# Nanobody replacements against a bacterial carboxymuconolactone decarboxylase

The nanobody covers a largely helical surface of a bacterial carboxymuconolactone decarboxylase, reaching from the N-terminal tail and first helix, across helices from the middle of the chain, to the acidic C-terminal end.

Target sequence: MSDKPSGAQLLYGDIAPRLAGFSDNVLYKEVWGNDTLSPRDRSLITCAALVVLGRTEQMPVHFPKAMENGVSQEEMAEMITHLAFYAGWPTSVSAIQRLKEVVQE

Starting nanobody: QWQLVESGGGLVQAGGSLRLSCTASGFKPRFYGVGWYRQTAGNEREWVAFISKDGFTKYADSVKGRFTISRDNAKNTVYLQMNSLKPEDTAVYYCATYIDYYAEPVSWGQGTPVTVSS

Predicted structure:
């Protein structure tokens, strides 16, 4: 274990070292580091995918990241509302509950 | 603003115990991983312990069996119980959140000094 392990290394690097390595060096550095899409746009796209796929465990990570990258709370709620008409109402209710939990103290 | 405050540091004799606290405000740490780090003068911060949002724990080899990380989500607090302390554990201890599990932690406290005398 390195002196400054990433979250991926700490969470699953012992069992899936190649997955942790790809997360750190490809996804985070190369994909998220590419500026063809702004960080805001990448976050909005990522959040929409998590909503549609029902990835509720990852929403508390990416919803605040999107807001840090310039997506307002109102815009996040509107994205989730929009997706109810394409991905189903229960999908969007689950996502809005996660947004609510992240933004409330 | 997201804030972390460490407390519980102090002077203790070798073989003694301390419990450090890391209290969060402005966010709910139950959604994120939290790590403890330590730093001696002239060195970079060294990772010590980690707890995931789901309660999975991991420790640096140097502290395994002596330190225990835990959380109390109702109090927005993560603890580091340090037992069987050695002079080598002398450092400033910091907690930090892992908002993005793919990167280094992003929110740090100001640190709490721990001195272990022989």
């Amino acid at each position: 274990m390195s002196d400054k392990p990433s979250g991926a290394q700490l969470l699953y690097g012992d069992i899936a070292p190649r997955l942790a390595g790809f997360s750190d060096n490809v996804l985070y550095k190369e994909v998220w580091g590419n500026d063809t899409l702004s960080p805001r746009d990448r976050s909005l796209i990522t959040c929409a995918a998590l909503v549609v796929l029902g990835r509720t465990e990852q929403m508390p990570v990416h919803f605040p990241k999107a807001m840090e990258n310039g997506v307002s709370q109102e815009e996040m709620a509107e994205m989730i509302t929009h997706l109810a008409f394409y991905a189903g109402w229960p999908t969007s209710v689950s996502a809005i509950q996660r947004l609510k939990e992240v933004v409330q103290e | 603003q997201w804030q972390l405050v460490e407390s519980g540091g102090g002077l203790v004799q070798a073989g003694g115990s301390l419990r450090l606290s890391c209290t969060a405000s402005g966010f709910k740490p139950r959604f994120y991983g939290v790590g403890w780090y330590r730093q001696t003068a002239g060195n970079e911060r060294e990772w010590v312990a980690f707890i995931s949002k789901d309660g999975f724990t991991k420790y640096a080899d140097s502290v395994k069996g002596r330190f225990t990380i835990s959380r109390d989500n109702a109090k927005n607090t993560v603890y580091l119980q340090m037992n069987s302390l050695k002079p080598e554990d002398t450092a400033v201890y910091y907690c930090a959140t892992y908002i993005d599990y793919y990167a280094e932690p992003v929110s740090w406290g100001q640190g709490t000094p721990v001195t272990v005398s022989s």

All structures and outcomes here are computed, and none comes from a binding experiment. Numbering is sequential along each chain and follows no antibody scheme. Each design is built on and compared with the template, the best design so far.

## R30E and Y98D

With R30E and Y98D, the nanobody is predicted to bind much more weakly. In the template, Arg30 of CDR1 grazes target Glu101, and Tyr98 of CDR3 lies against target Ser6, Gly7 and Leu10. The design cannot be placed reliably. Repulsion from Glu101 and the loss of an aromatic surface are both plausible causes.

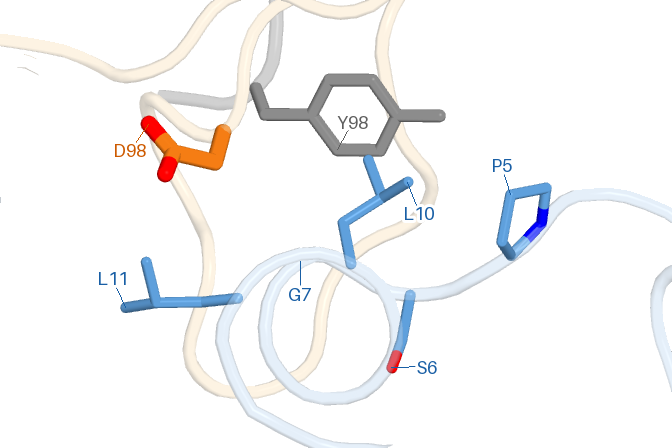
Y98D beside target Ser6, Gly7 and Leu10, with the old side chain gray, the new one orange and target residues blue. The close-ups each come from a single predicted structure, whose polar contacts are dashed; a bond that most other predictions lack is treated as absent in the text.

## K58L and Y101N

The pair K58L and Y101N is predicted to bind far worse. Binder Lys58 in CDR2 rests on target Met1 and Leu10, while binder Tyr101 touches target Val61 and makes backbone hydrogen bonds with Gly7 and Ala8. No dependable complex emerges after the replacements, and their effects cannot be separated.

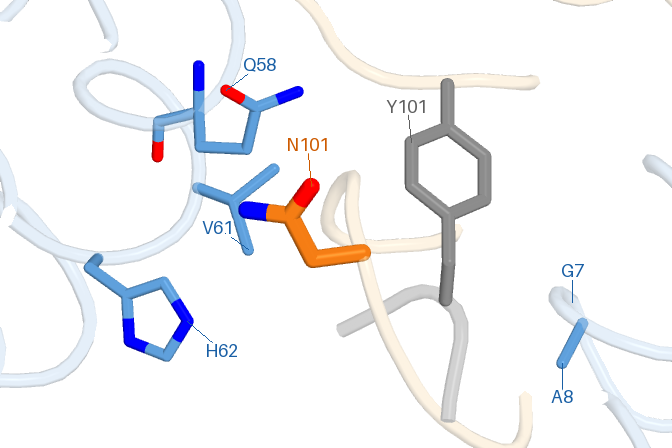
Y101N laid onto the template's pose, near target Gly7, Ala8 and Val61.

## K58V

K58V alone gives a design predicted to bind much more weakly. Its position on the target is uncertain. Valine is short, branched and neutral, so the result suggests that the lysine lying along target Met1 and Leu10 is useful for its reach, its charge or both.

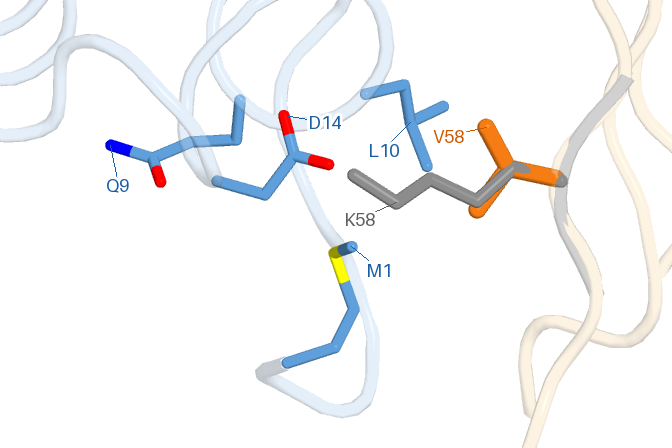
K58V laid onto the template's pose, near target Met1, Leu10 and Asp14.

## F31P

The F31P design is predicted to bind far worse. The template's Phe31 sits against target Pro60 and Glu101, whereas the proline version finds no trustworthy placement. Proline removes the aromatic ring and restricts the backbone, and either change could unsettle CDR1.

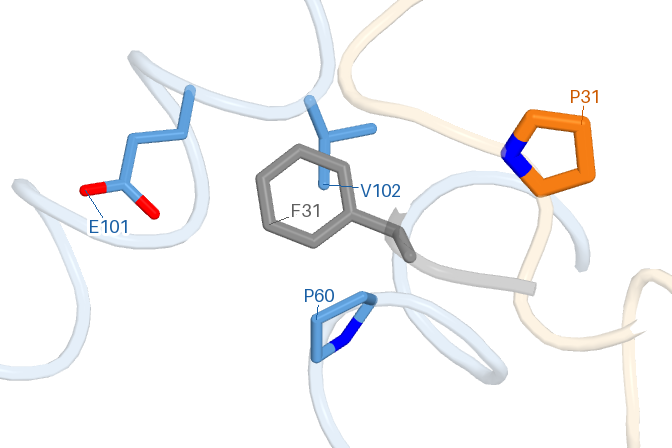
F31P near target Pro60, Glu101 and Val102.

## F56L and A103P

Carrying F56L and A103P, the nanobody is predicted to bind more tightly and becomes the template. Binder Leu56 settles against target Leu11, which the phenylalanine only brushes. Binder Pro103 keeps the alanine's backbone hydrogen bond with target Gly7 and its contact with Tyr28.

Elsewhere, binder Lys58 and Tyr98 gain hydrogen bonds to the target backbone at Leu10 and Pro5 respectively, and binder Asp100 meets target Val61. A closer hydrophobic fit, a stiffer CDR3 or both may be responsible.

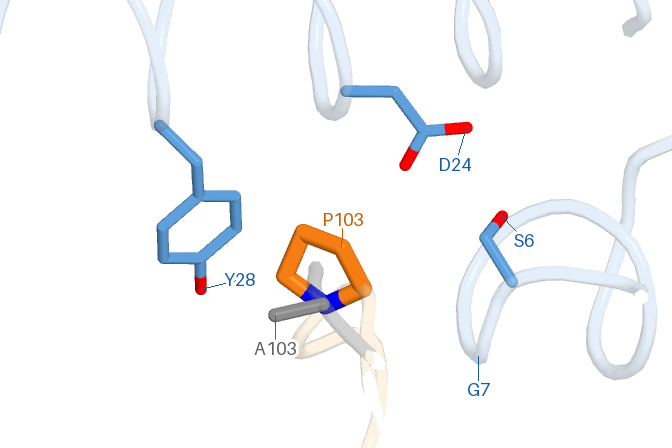
A103P near target Gly7, Asp24 and Tyr28.

## F50I and Y102S

Predicted binding is much weaker after F50I and Y102S. Binder Phe50 covers target Leu10 and Leu11 in the template. Binder Tyr102 touches target Tyr28 and Lys65, hydrogen-bonds to that lysine and pairs its backbone with Gly7. The design has no reliable pose, perhaps because smaller side chains leave these sites underfilled.

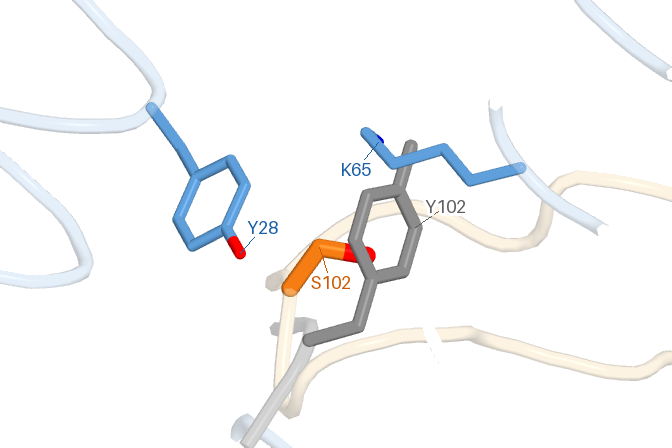
Y102S beside target Tyr28 and Lys65.

## G26Y, Y32I and L56I

The design combining G26Y, Y32I and L56I is predicted to bind worse. The template's Gly26 skims target Glu105, its Tyr32 hydrogen-bonds to the backbone of target Pro60, and its Leu56 contacts target Leu11. Isoleucine has no hydroxyl for that hydrogen bond, but with three replacements and an uncertain pose, the cause stays open.

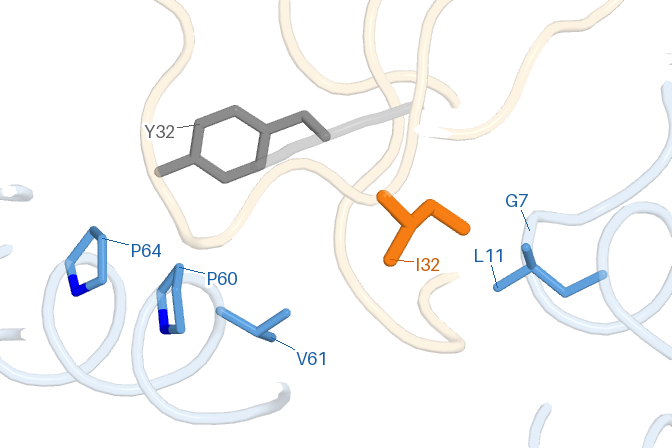
Y32I laid onto the template's pose, near target Pro60, Val61 and Pro64.

## I99Y

With I99Y, the design is predicted to bind better and takes over as the template. Binder Ile99 reaches only target Val61. Tyrosine keeps that contact, extends across target Pro64, Lys65 and Glu68, and hydrogen-bonds to Glu68. A broad ring with a polar tip appears to suit this partly nonpolar, partly charged helix face, outweighing the loss of binder Tyr98's hydrogen bond to target Pro5.

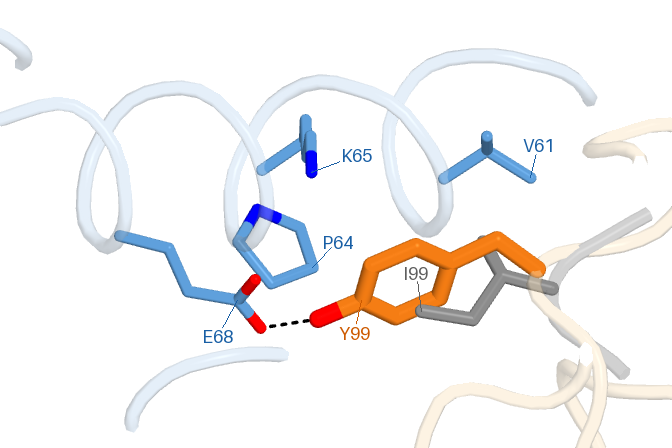
I99Y beside target Val61, Pro64, Lys65 and Glu68.

## Y101P and Y102F

Together, Y101P and Y102F yield a design predicted to bind far worse. Binder Tyr101 touches target Ala8 and Tyr28; proline leaves Tyr28 but adds a backbone hydrogen bond with Ala8. Binder Phe102 retains the tyrosine's contacts and adds target Val61 and His62.

The cost may lie at neighboring positions, since binder Tyr32 loses its packing against target Pro60, and binder Tyr99 loses target Val61 and Pro64. Neither replacement can be blamed alone.

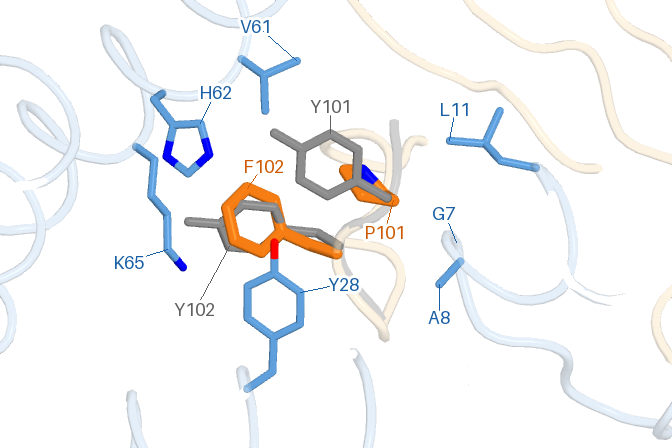
Y101P and Y102F among target Ala8, Tyr28, Val61, His62 and Lys65.

## K28P and Y99P

After K28P and Y99P, the nanobody is predicted to bind much more weakly. Binder position 28 shifts its contact from target Gln104 to Glu105. Binder Pro99 touches only target Val61, giving up Pro64, Lys65 and Glu68, and binder Pro103 loses its backbone bond with target Gly7. These losses probably outweigh the contacts that binder Lys58 and Tyr98 gain near the target's N-terminus.

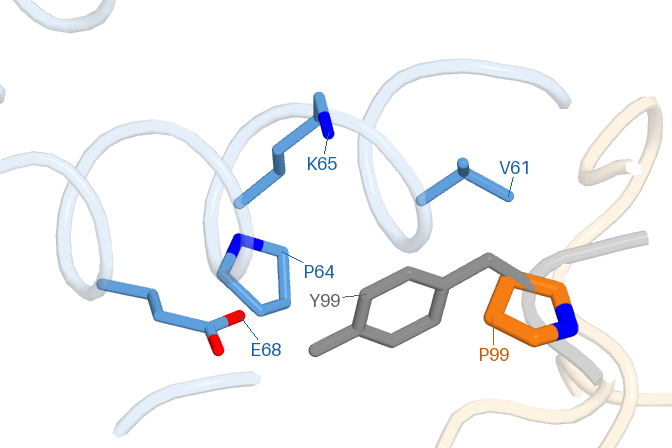
Y99P near target Val61, Pro64, Lys65 and Glu68.

## K58R, D100G and Y101P

The design combining K58R, D100G and Y101P is predicted to bind more tightly, and all three enter the template. Binder Arg58 keeps the lysine's salt bridge with target Asp14 and hydrogen bond to the Leu10 backbone. It also packs against Asp14 and bonds to the Gln9 backbone, as its broad guanidinium group can serve several acceptors.

Binder Gly100 largely gives up the aspartate's contacts with target Leu11 and Val61. Binder Pro101 trades target Tyr28 for Leu11 and gains a backbone bond with Ala8, while binder Lys53 forms a salt bridge with target Glu57. Since Y101P fares poorly alongside Y102F, its effect may depend on its neighbors; glycine might help the loop accommodate it.

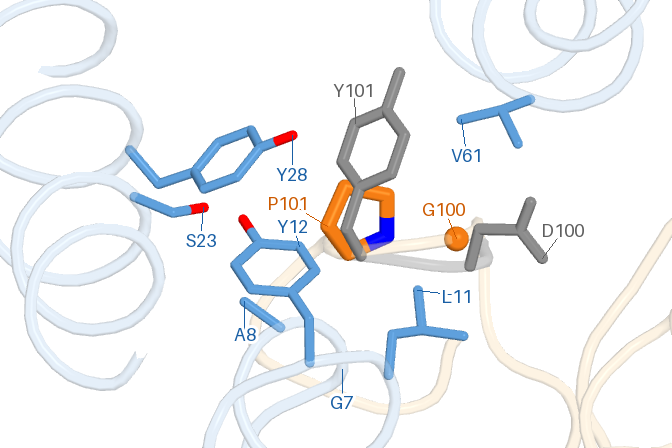
D100G and Y101P among target Gly7, Ala8, Leu11 and Val61.

## R30H and R58L

R30H with R58L is predicted to bind far worse. Binder His30 loses the arginine's salt bridge with target Glu101 and makes no lasting contact. Binder Leu58 merely touches target Leu10, without the hydrogen bonds or the Asp14 salt bridge. Binder Phe31, Lys53 and Leu56 also lose contacts, although Pro101 gains target Tyr12. Removing two charge pairs is a likely explanation.

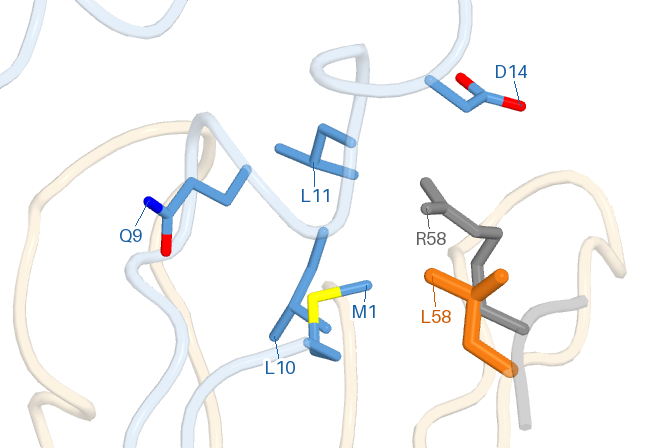
R58L near target Gln9, Leu10 and Asp14.

## F50I and P103I

Much weaker binding is predicted for F50I with P103I. The template's Phe50 lies on target Leu10 and Leu11, and its Pro103 contacts target Tyr28 and bonds to the Gly7 backbone. The design's placement is too uncertain to show new contacts. Both designs containing F50I fare badly, though neither isolates it.

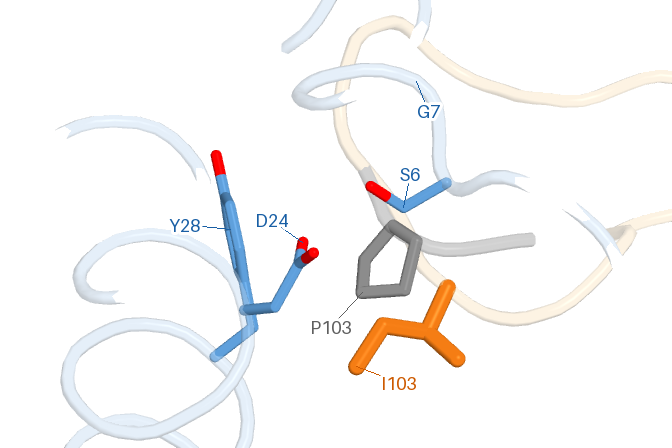
P103I near target Gly7, Asp24 and Tyr28.

## R58K and Y99I

R58K and Y99I restore two starting residues, and the design is predicted to bind worse. Binder Lys58 holds target Asp14 and the Leu10 backbone but loses Gln9, while binder Ile99 retreats to target Val61. Among other shifts, the salt bridge from binder Lys53 to target Glu57 disappears. The earlier result for I99Y alone suggests that losing the tyrosine contributes.

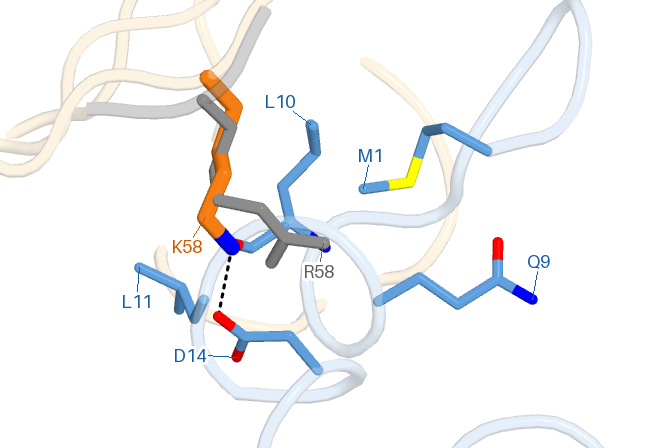
R58K beside target Gln9, Leu10 and Asp14.

## R30H and P103A

With R30H and P103A, the nanobody is predicted to bind much more weakly. No reliable pose emerges. Alanine makes the same contacts with target Gly7 and Tyr28 in the starting design as proline does in the template, so contacts alone do not implicate it. A looser CDR3 or the loss of binder Arg30's salt bridge with target Glu101 could be responsible.

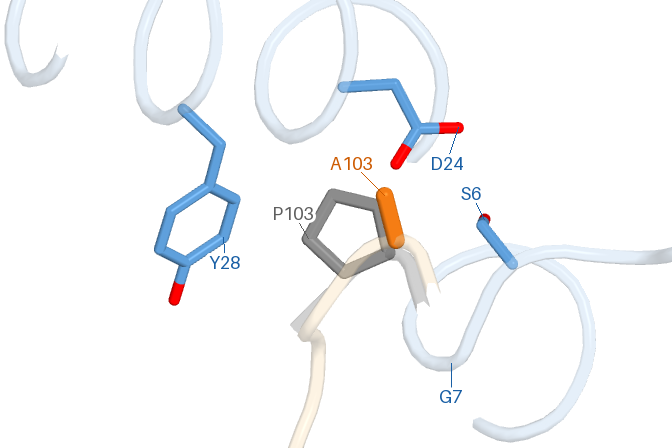
P103A near target Gly7, Asp24 and Tyr28.

## G26K, F31N and K53R

The combination of G26K, F31N and K53R is predicted to bind more weakly. Binder position 26 still only skims target Glu105. Binder Asn31 keeps target Pro60 but loses the phenylalanine's contacts with Arg98 and Glu101. Binder Arg53 does not reproduce the salt bridge with target Glu57, despite retaining the charge, and binder Arg30 loses its bridge too. These losses plausibly add up.

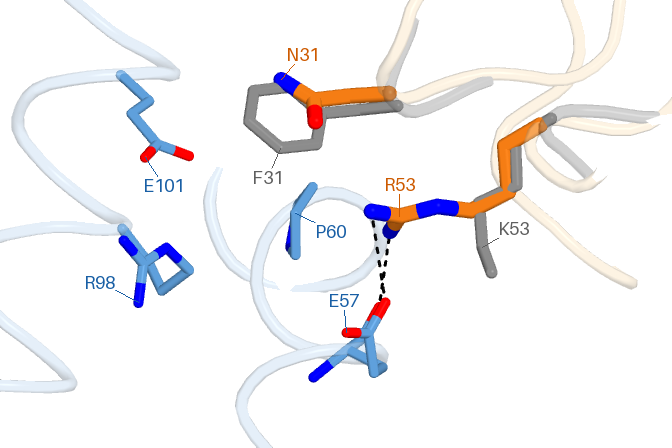
F31N and K53R near target Glu57, Pro60, Arg98 and Glu101.

## Y32P and P101V

Y32P and P101V give a design predicted to bind far worse. Binder Pro32 loses the tyrosine's packing and hydrogen bond at target Pro60, and its neighbors Arg30 and Phe31 lose contacts as well. Binder Val101 keeps the backbone bond with target Ala8 while exchanging Leu11 for Tyr12. The pattern points toward a disturbed CDR1, without excluding a cost from valine.

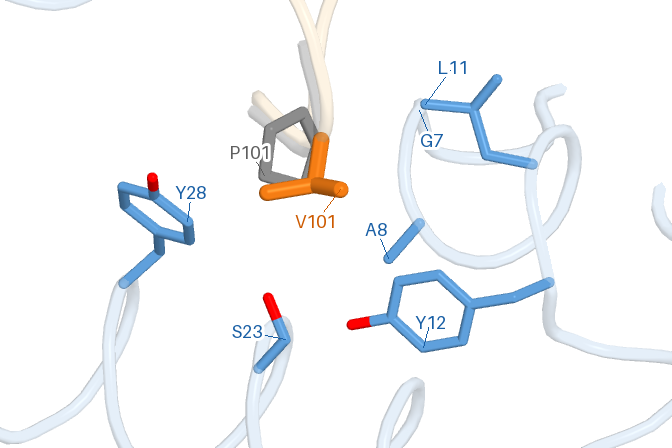
P101V near target Ala8, Leu11 and Tyr12.

## F56L, K58R, I99Y, D100G, Y101P and A103P together

The best design carries these six replacements. It is predicted to bind much more tightly than the starting nanobody, and its interface is modelled with confidence.

Final nanobody: QWQLVESGGGLVQAGGSLRLSCTASGFKPRFYGVGWYRQTAGNEREWVAFISKDGLTRYADSVKGRFTISRDNAKNTVYLQMNSLKPEDTAVYYCATYYGPYPEPVSWGQGTPVTVSS

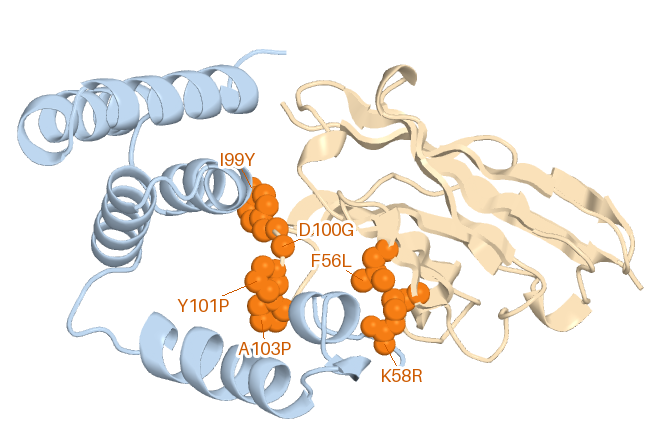
The whole final complex, with the target pale blue, the binder pale orange and side chains that differ from the start as orange spheres.

## What this target wants from a binder

At the target's N-terminal end, the predictions favor hydrophobic cover for Leu10 and Leu11, supplied by binder Trp47, Phe50, Leu56 and Tyr98. Binder position 58 does best with a long, positive side chain that reaches target Asp14 and the nearby backbone.

In CDR3, the clearest single gain is tyrosine at 99, spanning target Val61 to Glu68. The favored loop continues with Gly100, Pro101, Tyr102 and Pro103, pairing its backbone with target Gly7 and Ala8 and covering Tyr28. Support for these four comes only from combined replacements.

Around target Pro60, the predictions favor aromatic residues at binder 31 and 32, flanked by Arg30 and Lys53 to pair with target Glu101 and Glu57.

They disfavor designs with aliphatic residues at binder 58, proline in CDR1, or smaller side chains in place of the rings at 31, 32, 50, 98, 99 and 102.